# Shaping a nanobody interface against RelE

The target is RelE, the toxin of a bacterial toxin–antitoxin module.

Target sequence: MPVMLPVVFSPAARTEFFEAADWYEARGPGLGARFSSDADALVSRIAERPHQFPRIRQEIRRAVLQKFPYALYFRITPQAVHVIACFHASRNPRRWHERA

Starting nanobody: QVQLQESGGGLVQPGGSLRLSCAASGFIDLLNLMYWVRQAPEKGLEWVSTINLYSGDTYYKDSVKGRFTVSRDNAKNTLYLQMNSLKPEDAAQYYCAADSPENRRVPEYRGQGTQVTVSS

The predicted pose of the binder on its target:
């Protein structure tokens, strides 16, 4: 039976995610946890309907967190959804194009 | 560059109230968080309250929850800290601060502070 594709973070995206969470936590106890919770909710939405997120360049899609100005950048393969970056939503996208 | 200017400090009796203001100017469009920290004599900086400018969510140190309220006026680019039921331990120099995760290697923006004194 087919199942929803797993969502997998690259090492770079995982590092960026944890650095963002730590940055928020330093500016308010529990704020990092809220960032992580918002990201987890977004990951669930991506897993359910990955093709409903807009393509921004080539095969890369962008999904923005609901309560924080961060975005997850991902591509879809037959085996998995691959999150390749976790950046502030207003940053220049060229910083991650080399990973695509 | 962002400039922050605090105001509204003063002398108040225990149980009294003050409203601090923090006016922000300059390149403020990239700011994500604004927050209040305070420093009492011979103590380090203590985090007090944060507002997420993106979501509007607010966060408070446990000892001030229910007494302090952070808010903002987007039209005036001004952050407020309403302080009620003030206690002697709230006496400090209060600083407004702002930054964004995108600029986390750039020094945090902070004003010169405003003094809150609570005395009987």

The starting design has no reliably predicted position on RelE, so its contacts cannot be assigned. All structures and binding effects here are computed, not measured. Each round edits the template, meaning the best design so far. Residues are numbered sequentially along each chain, without an antibody scheme, and CDR1, CDR2 and CDR3 are the nanobody's binding loops.

## Across the three loops

Round 1, p.Tyr54Asp + p.Glu102Leu, adds a negative charge to CDR2 and removes one from CDR3. Predicted affinity goes down. The pose stays uncertain, so no contact explains the loss.

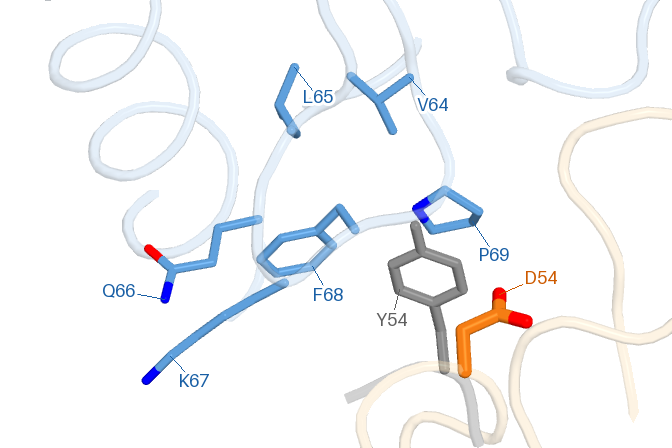
The p.Tyr54Asp site with target Gln66, Lys67 and Phe68, showing the old side chain in gray, the new one in orange and target residues in blue. Each close-up shows one of several predicted models, with close polar atoms joined by dashes; a bond that most other predictions lack is treated as absent in the text.

Round 2, p.Tyr35Gln + p.Ser55Ile, trades a CDR1 ring for an amide and a CDR2 hydroxyl for a branched hydrocarbon. In this model, the pair appears to leave the nanobody worse at binding. Again, there is no dependable pose to interpret.

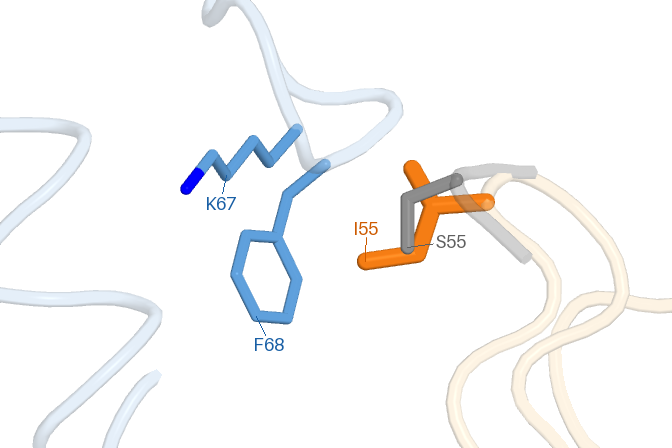
The p.Ser55Ile site with target Lys67 and Phe68.

Round 3, p.Asn32Trp + p.Asp57Trp, replaces small polar residues in CDR1 and CDR2 with bulky rings. This is predicted to be unfavorable for binding. The added aromatic surface brings no clear placement, and the starting design remains the template.

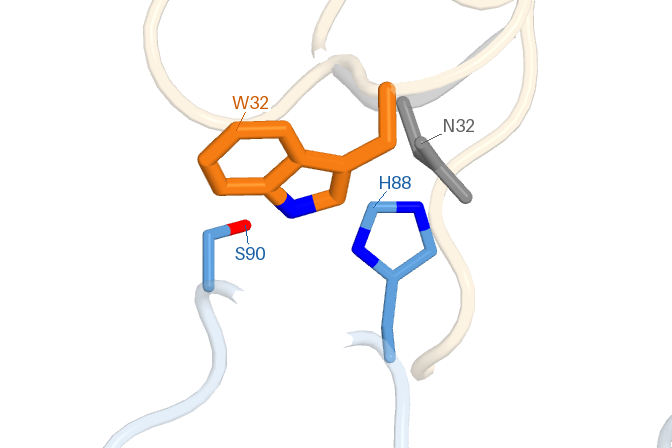
The p.Asn32Trp site with target His88 and Ser90, the old binder laid onto the new pose.

Round 4, p.Pro101Gly + p.Glu102Gly, removes a rigid ring and an acid from CDR3. With both in place, RelE is predicted to be engaged far better, and this becomes the template. A credible pose emerges: Gly101 grazes target Trp23, Tyr24, Tyr70 and His88, while the Gly102 backbone hydrogen-bonds to Trp23 and Tyr70. Glycine's flexibility and small size may let the loop approach these rings, though neither edit can be credited alone.

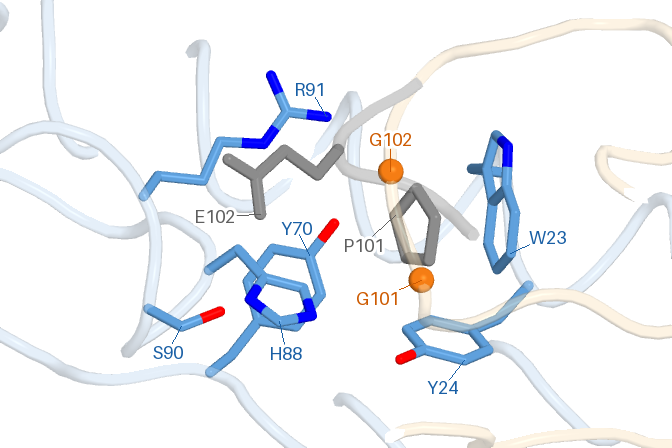
The p.Pro101Gly + p.Glu102Gly sites with target Trp23, Tyr24, Tyr70 and His88.

## CDR2 and the surface around target Lys67

Round 5 is p.Asn52Tyr + p.Val106Glu. Asn52 hydrogen-bonds to the backbone of target Lys67, and Val106 in CDR3 brushes target Arg27. Predicted affinity falls sharply. The pose becomes uncertain, perhaps through the lost hydrogen bond or the added charge.

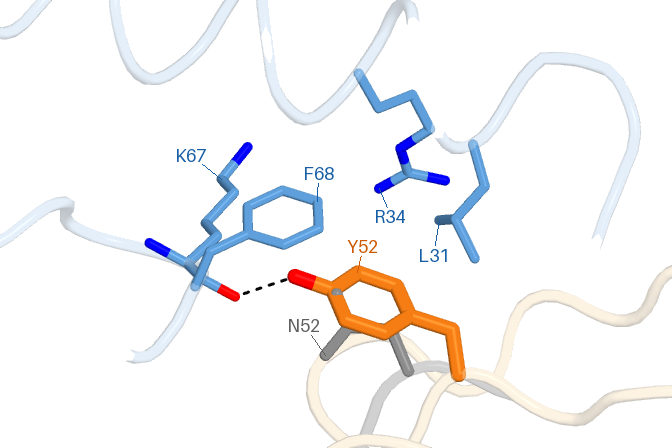
The p.Asn52Tyr site with target Leu31, Arg34, Lys67 and Phe68.

Round 6, p.Asn52Trp + p.Ser55Glu, replaces the same asparagine along with Ser55, which rests against target Lys67. In this model, the nanobody appears to bind better, and both edits are carried forward.

Trp52 lies against target Leu31, Arg34, Lys67 and Phe68, and Glu55 forms salt bridges with Arg34 and Lys67. Binder Tyr59 gains contact with target Gly28, while binder Tyr54 leaves target Phe68 and Pro69, and binder Asp99 loses its salt bridge to target Arg27. A broad ring and an acid plausibly suit this hydrophobic patch edged with positive charge.

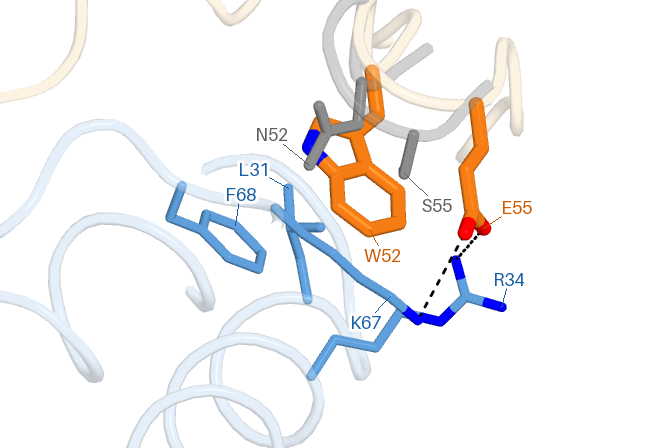
The p.Asn52Trp + p.Ser55Glu sites with target Leu31, Arg34, Lys67 and Phe68.

## CDR1 beside target Tyr24

Round 7 is p.Asn32Tyr + p.Asp99Tyr. Asn32 hydrogen-bonds to target Tyr24 and touches Pro69, while Asp99 in CDR3 lies against target Trp23. The pair is computed to be strongly unfavorable for binding. No reliable pose remains, possibly because two added rings crowd the interface.

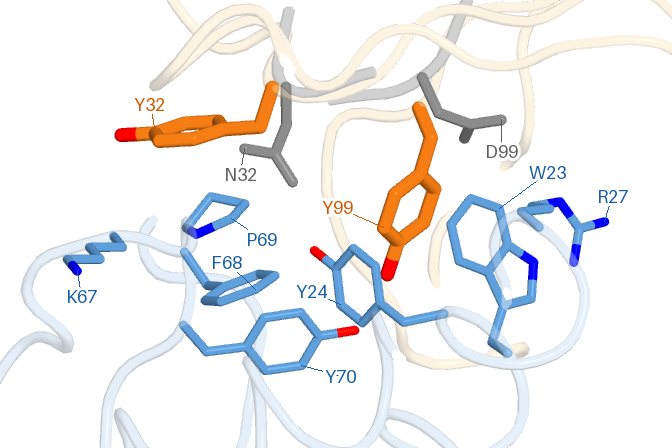
The p.Asn32Tyr + p.Asp99Tyr sites with target Trp23, Tyr24, Arg27 and Pro69.

Round 8, p.Asn32Asp + p.Glu55Ser, puts an acid at the position contacting target Tyr24 and removes the one bridging target Arg34 and Lys67. RelE is predicted to be engaged far worse than by the template. The placement turns doubtful. Losing the salt bridges is a plausible cause, although this round cannot separate the edits.

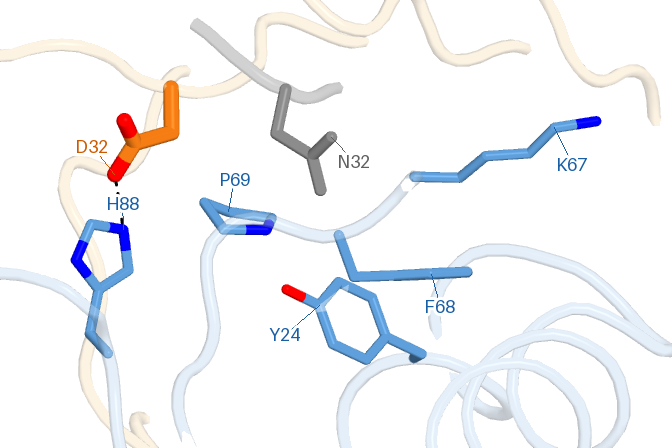
The p.Asn32Asp site with target Tyr24, Pro69 and His88.

## CDR3 and its neighboring loops

Round 9 is p.Gly102Ala + p.Asn103Ser. The Gly102 backbone bonds to target Trp23 and Tyr70, and Asn103 skims those residues, Glu19 and Arg91. Predicted affinity drops steeply. Ala102 now touches target His88 and makes a backbone hydrogen bond to Arg91. Ser103 gains a backbone bond to target Trp23 as binder Arg104 loses one, and binder Tyr54 reaches target Gln66. This rearranged network may fit less well, but the contacts hardly explain so large a loss.

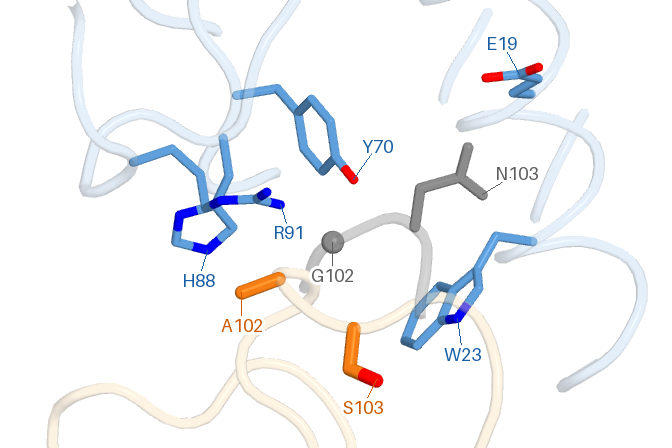
The p.Gly102Ala + p.Asn103Ser sites with target Trp23, Tyr70, His88 and Arg91.

Round 10 is p.Tyr54Leu + p.Arg105Asn. Tyr54 leans on target Lys67, and Arg105 just reaches target Arg27. In this model, the edits appear to weaken binding. Leu54 still meets Lys67, Asn105 has no lasting contact, and binder Tyr59 gains a hydrogen bond to target Arg34. These changes offer no clear cause.

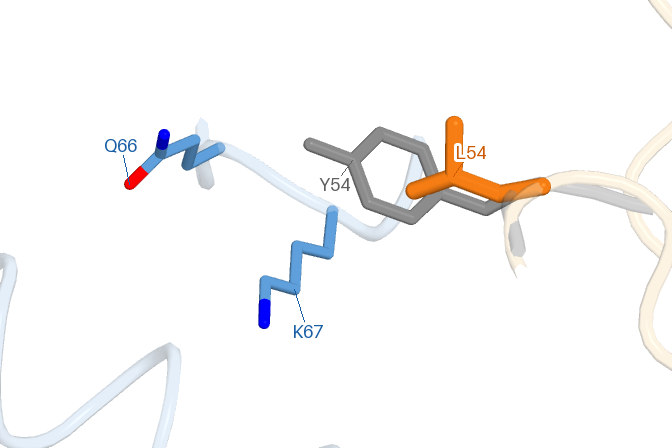
The p.Tyr54Leu site with target Gln66 and Lys67.

Round 11 is p.Asn32Asp + p.Gly102Arg + p.Asn103Gly. Asn32 contacts target Tyr24 and Pro69, Gly102 bonds to target Trp23 and Tyr70, and Asn103 makes only glancing contacts. The combination is predicted to be favorable for binding and becomes the template.

Asp32 keeps both contacts and adds packing against Tyr24. Arg102 lies against target His88 and hydrogen-bonds to Ser90, while Gly103 brushes target Trp23 and Tyr70. New backbone hydrogen bonds link binder Gly101 to target Tyr70, and binder Arg104 and Arg105 to target Arg27. Binder Tyr35 loses its hydrogen bond to Arg27, but Arg104 no longer sits near the like charge of target Arg91. A better-seated CDR3 may explain the gain, though no edit is isolated.

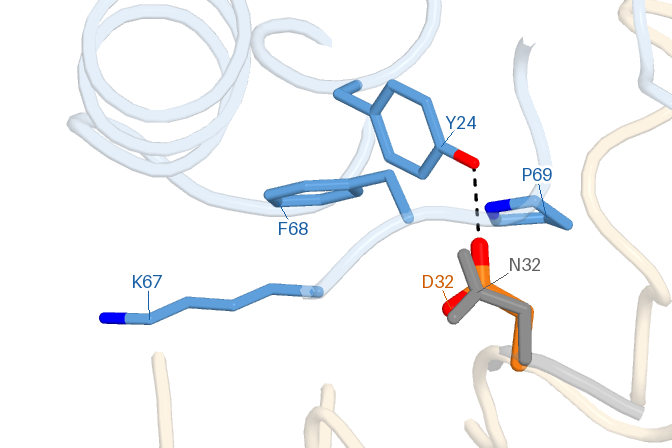
The p.Asn32Asp site with target Tyr24, Phe68 and Pro69.

## The loops along target Trp23 to Arg34

Round 12 is p.Tyr59Leu + p.Gly101Thr. Tyr59 in CDR2 covers target Gly28, Pro29 and Leu31, and the Gly101 backbone bonds to target Tyr70. Modelled engagement is far worse than the template's. The pose is no longer dependable. Leucine may cover that surface poorly, or branched threonine may obstruct CDR3's close approach.

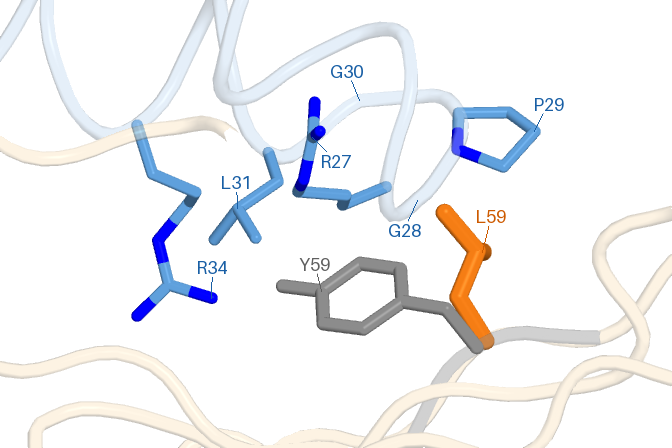
The p.Tyr59Leu site with target Gly28, Pro29 and Leu31, the variant laid onto the template's pose.

Round 13 is p.Trp52Asn + p.Tyr54Phe + p.Val106Pro. Trp52 spans target Leu31, Arg34, Lys67 and Phe68, Tyr54 touches Lys67, and Val106 has no steady partner. Predicted affinity is much lower. The variant has no trustworthy placement, plausibly from losing the tryptophan's packing, although proline could also distort CDR3.

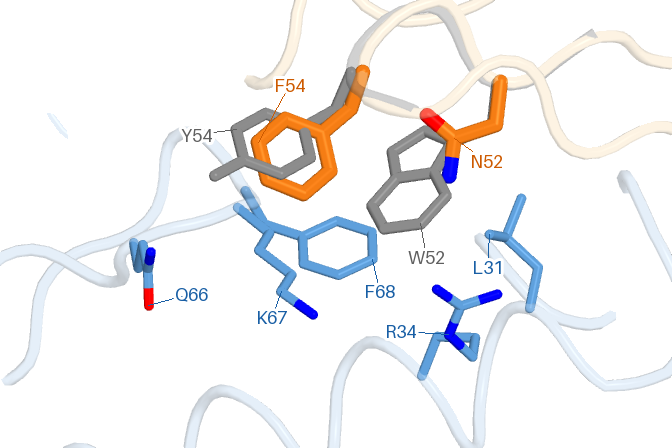
The p.Trp52Asn + p.Tyr54Phe sites with target Leu31, Lys67 and Phe68, the variant laid onto the template's pose.

Round 14, p.Trp52Asn + p.Arg102Gly, removes the same tryptophan and the arginine that meets target His88 and Ser90. In this model, the nanobody appears far worse at binding. Its position becomes unclear, probably because two separate patches lose side-chain contacts at once.

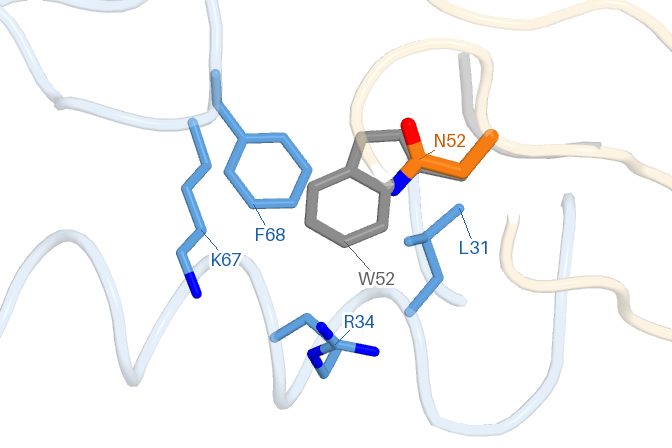
The p.Trp52Asn site with target Leu31, Arg34, Lys67 and Phe68, the variant laid onto the template's pose.

Round 15 is p.Arg104Tyr + p.Arg105Gln. Both arginines make backbone hydrogen bonds to target Arg27, and Arg104 makes another to target Trp23. The pair is predicted to be unfavorable for binding. All these bonds survive, and binder Asp99 gains a salt bridge to Arg27, so the contacts leave the result unexplained.

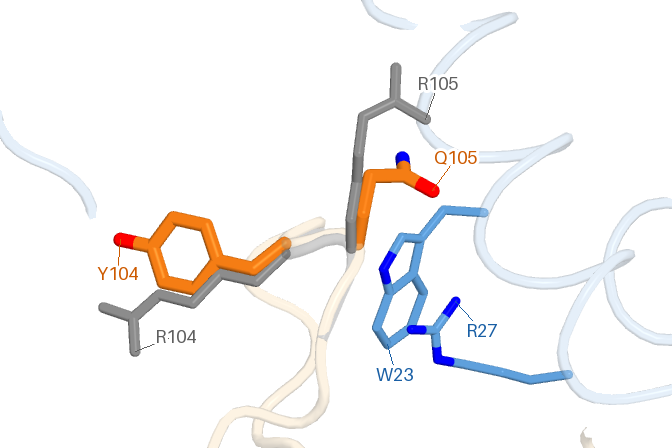
The p.Arg104Tyr + p.Arg105Gln sites with target Trp23 and Arg27.

Round 16, p.Tyr59Asn + p.Gly103Leu, replaces the ring over target Gly28, Pro29 and Leu31 and the glycine beside target Trp23 and Tyr70. RelE is predicted to be engaged far worse than by the template. Asn59 keeps Gly28 and Pro29, bonding to the latter's backbone, but loses Leu31. Leu103 meets target Ala20 and Trp23.

The pose shifts, parting binder Leu33 from target Leu31 and binder Trp47 from target Gly28, and breaking binder Arg105's bond to target Arg27. Less bulk at 59 and more at 103 may tip the nanobody out of position.

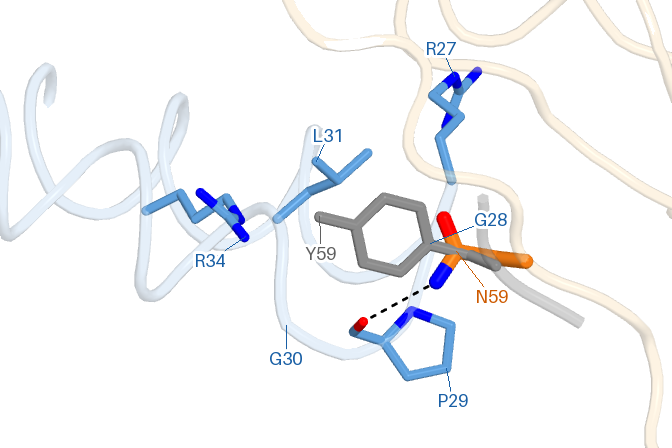
The p.Tyr59Asn site with target Gly28, Pro29 and Leu31.

## CDR1 and CDR2 around target Lys67 to Pro69

Round 17, p.Trp52Asn + p.Tyr54Val, removes two rings that rest on target Lys67. Predicted affinity goes down markedly. No firm pose results. All three variants that give up Trp52 fare badly, suggesting that its packing matters, although each carries other edits.

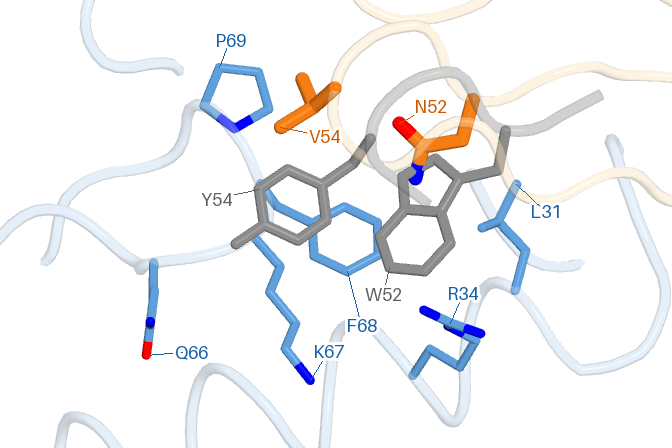
The p.Trp52Asn + p.Tyr54Val sites with target Leu31, Arg34, Lys67 and Phe68.

Round 18 is p.Asp32Ile + p.Tyr54Glu. Asp32 hydrogen-bonds to target Tyr24 and touches Pro69, while Tyr54 lies along target Lys67. In this model, binding appears much weaker. The pose is unresolved. Isoleucine's side chain cannot hydrogen-bond, and glutamate may replace a ring poorly even beside a lysine.

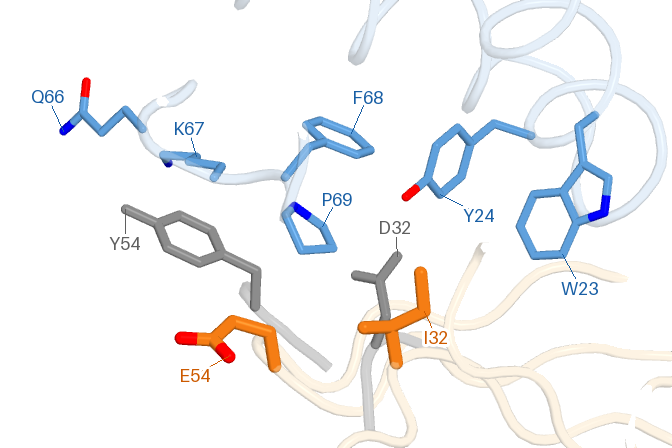
The p.Asp32Ile + p.Tyr54Glu sites with target Tyr24, Lys67 and Pro69.

Round 19 is p.Asp32Leu + p.Leu33His + p.Asp57Ile. Asp32 bonds to target Tyr24, Leu33 nestles among target Trp23, Tyr24, Arg27 and Leu31, and Asp57 forms a salt bridge with target Arg34. The set is computed to be highly unfavorable for binding. No convincing pose survives, perhaps because two polar contacts lose their acids while a hydrophobic one receives a polar ring.

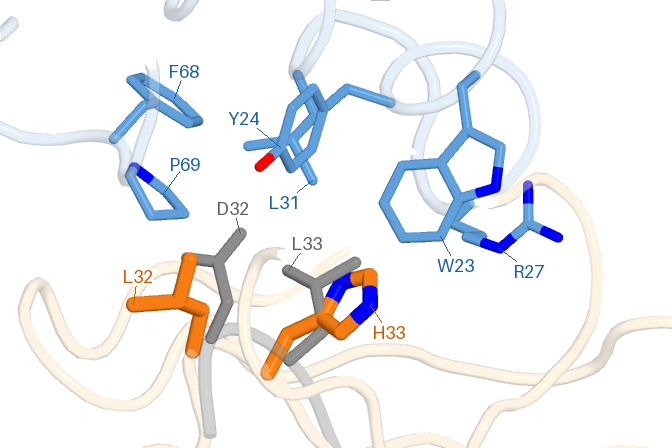
The p.Asp32Leu + p.Leu33His sites with target Trp23, Tyr24 and Leu31, the variant laid onto the template's pose.

## The whole interface

The highest-ranked design is the round 11 variant, which differs from the start by p.Asn32Asp + p.Asn52Trp + p.Ser55Glu + p.Pro101Gly + p.Glu102Arg + p.Asn103Gly. It is predicted to bind far better than the start, and its interface is modelled with moderate confidence.

Final nanobody: QVQLQESGGGLVQPGGSLRLSCAASGFIDLLDLMYWVRQAPEKGLEWVSTIWLYEGDTYYKDSVKGRFTVSRDNAKNTLYLQMNSLKPEDAAQYYCAADSGRGRRVPEYRGQGTQVTVSS

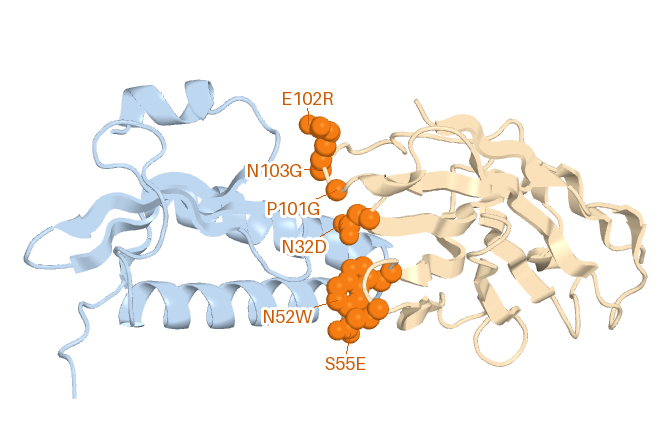
The final complex, with RelE in pale blue, the nanobody in pale orange and side chains that differ from the start as orange spheres.

Because edits always come in groups, preferences at single positions are inferences. In CDR2, the predictions favor rings alongside acids: Trp52 over target Leu31 and Phe68, Tyr54 against target Lys67, and Tyr59 over target Gly28 and Pro29. Glu55 and Asp57 pair with target Arg34, and Glu55 also with Lys67. In CDR1, they favor a small hydrogen-bonding residue at 32, beside target Tyr24, and hydrophobic leucine at 33. Binder Tyr35, Trp47 and Thr50 add support around target Arg27.

In CDR3, they favor glycines at 101 and 103, flanking an Arg102 that reaches target His88 and Ser90, with the loop's backbone bonding to target Trp23, Arg27 and Tyr70. They also favor keeping the arginines at 104 and 105. The predictions argue against bulky or rigid residues at the two glycine positions, large hydrophobic residues at 32, and stripping CDR2 of its rings or acids.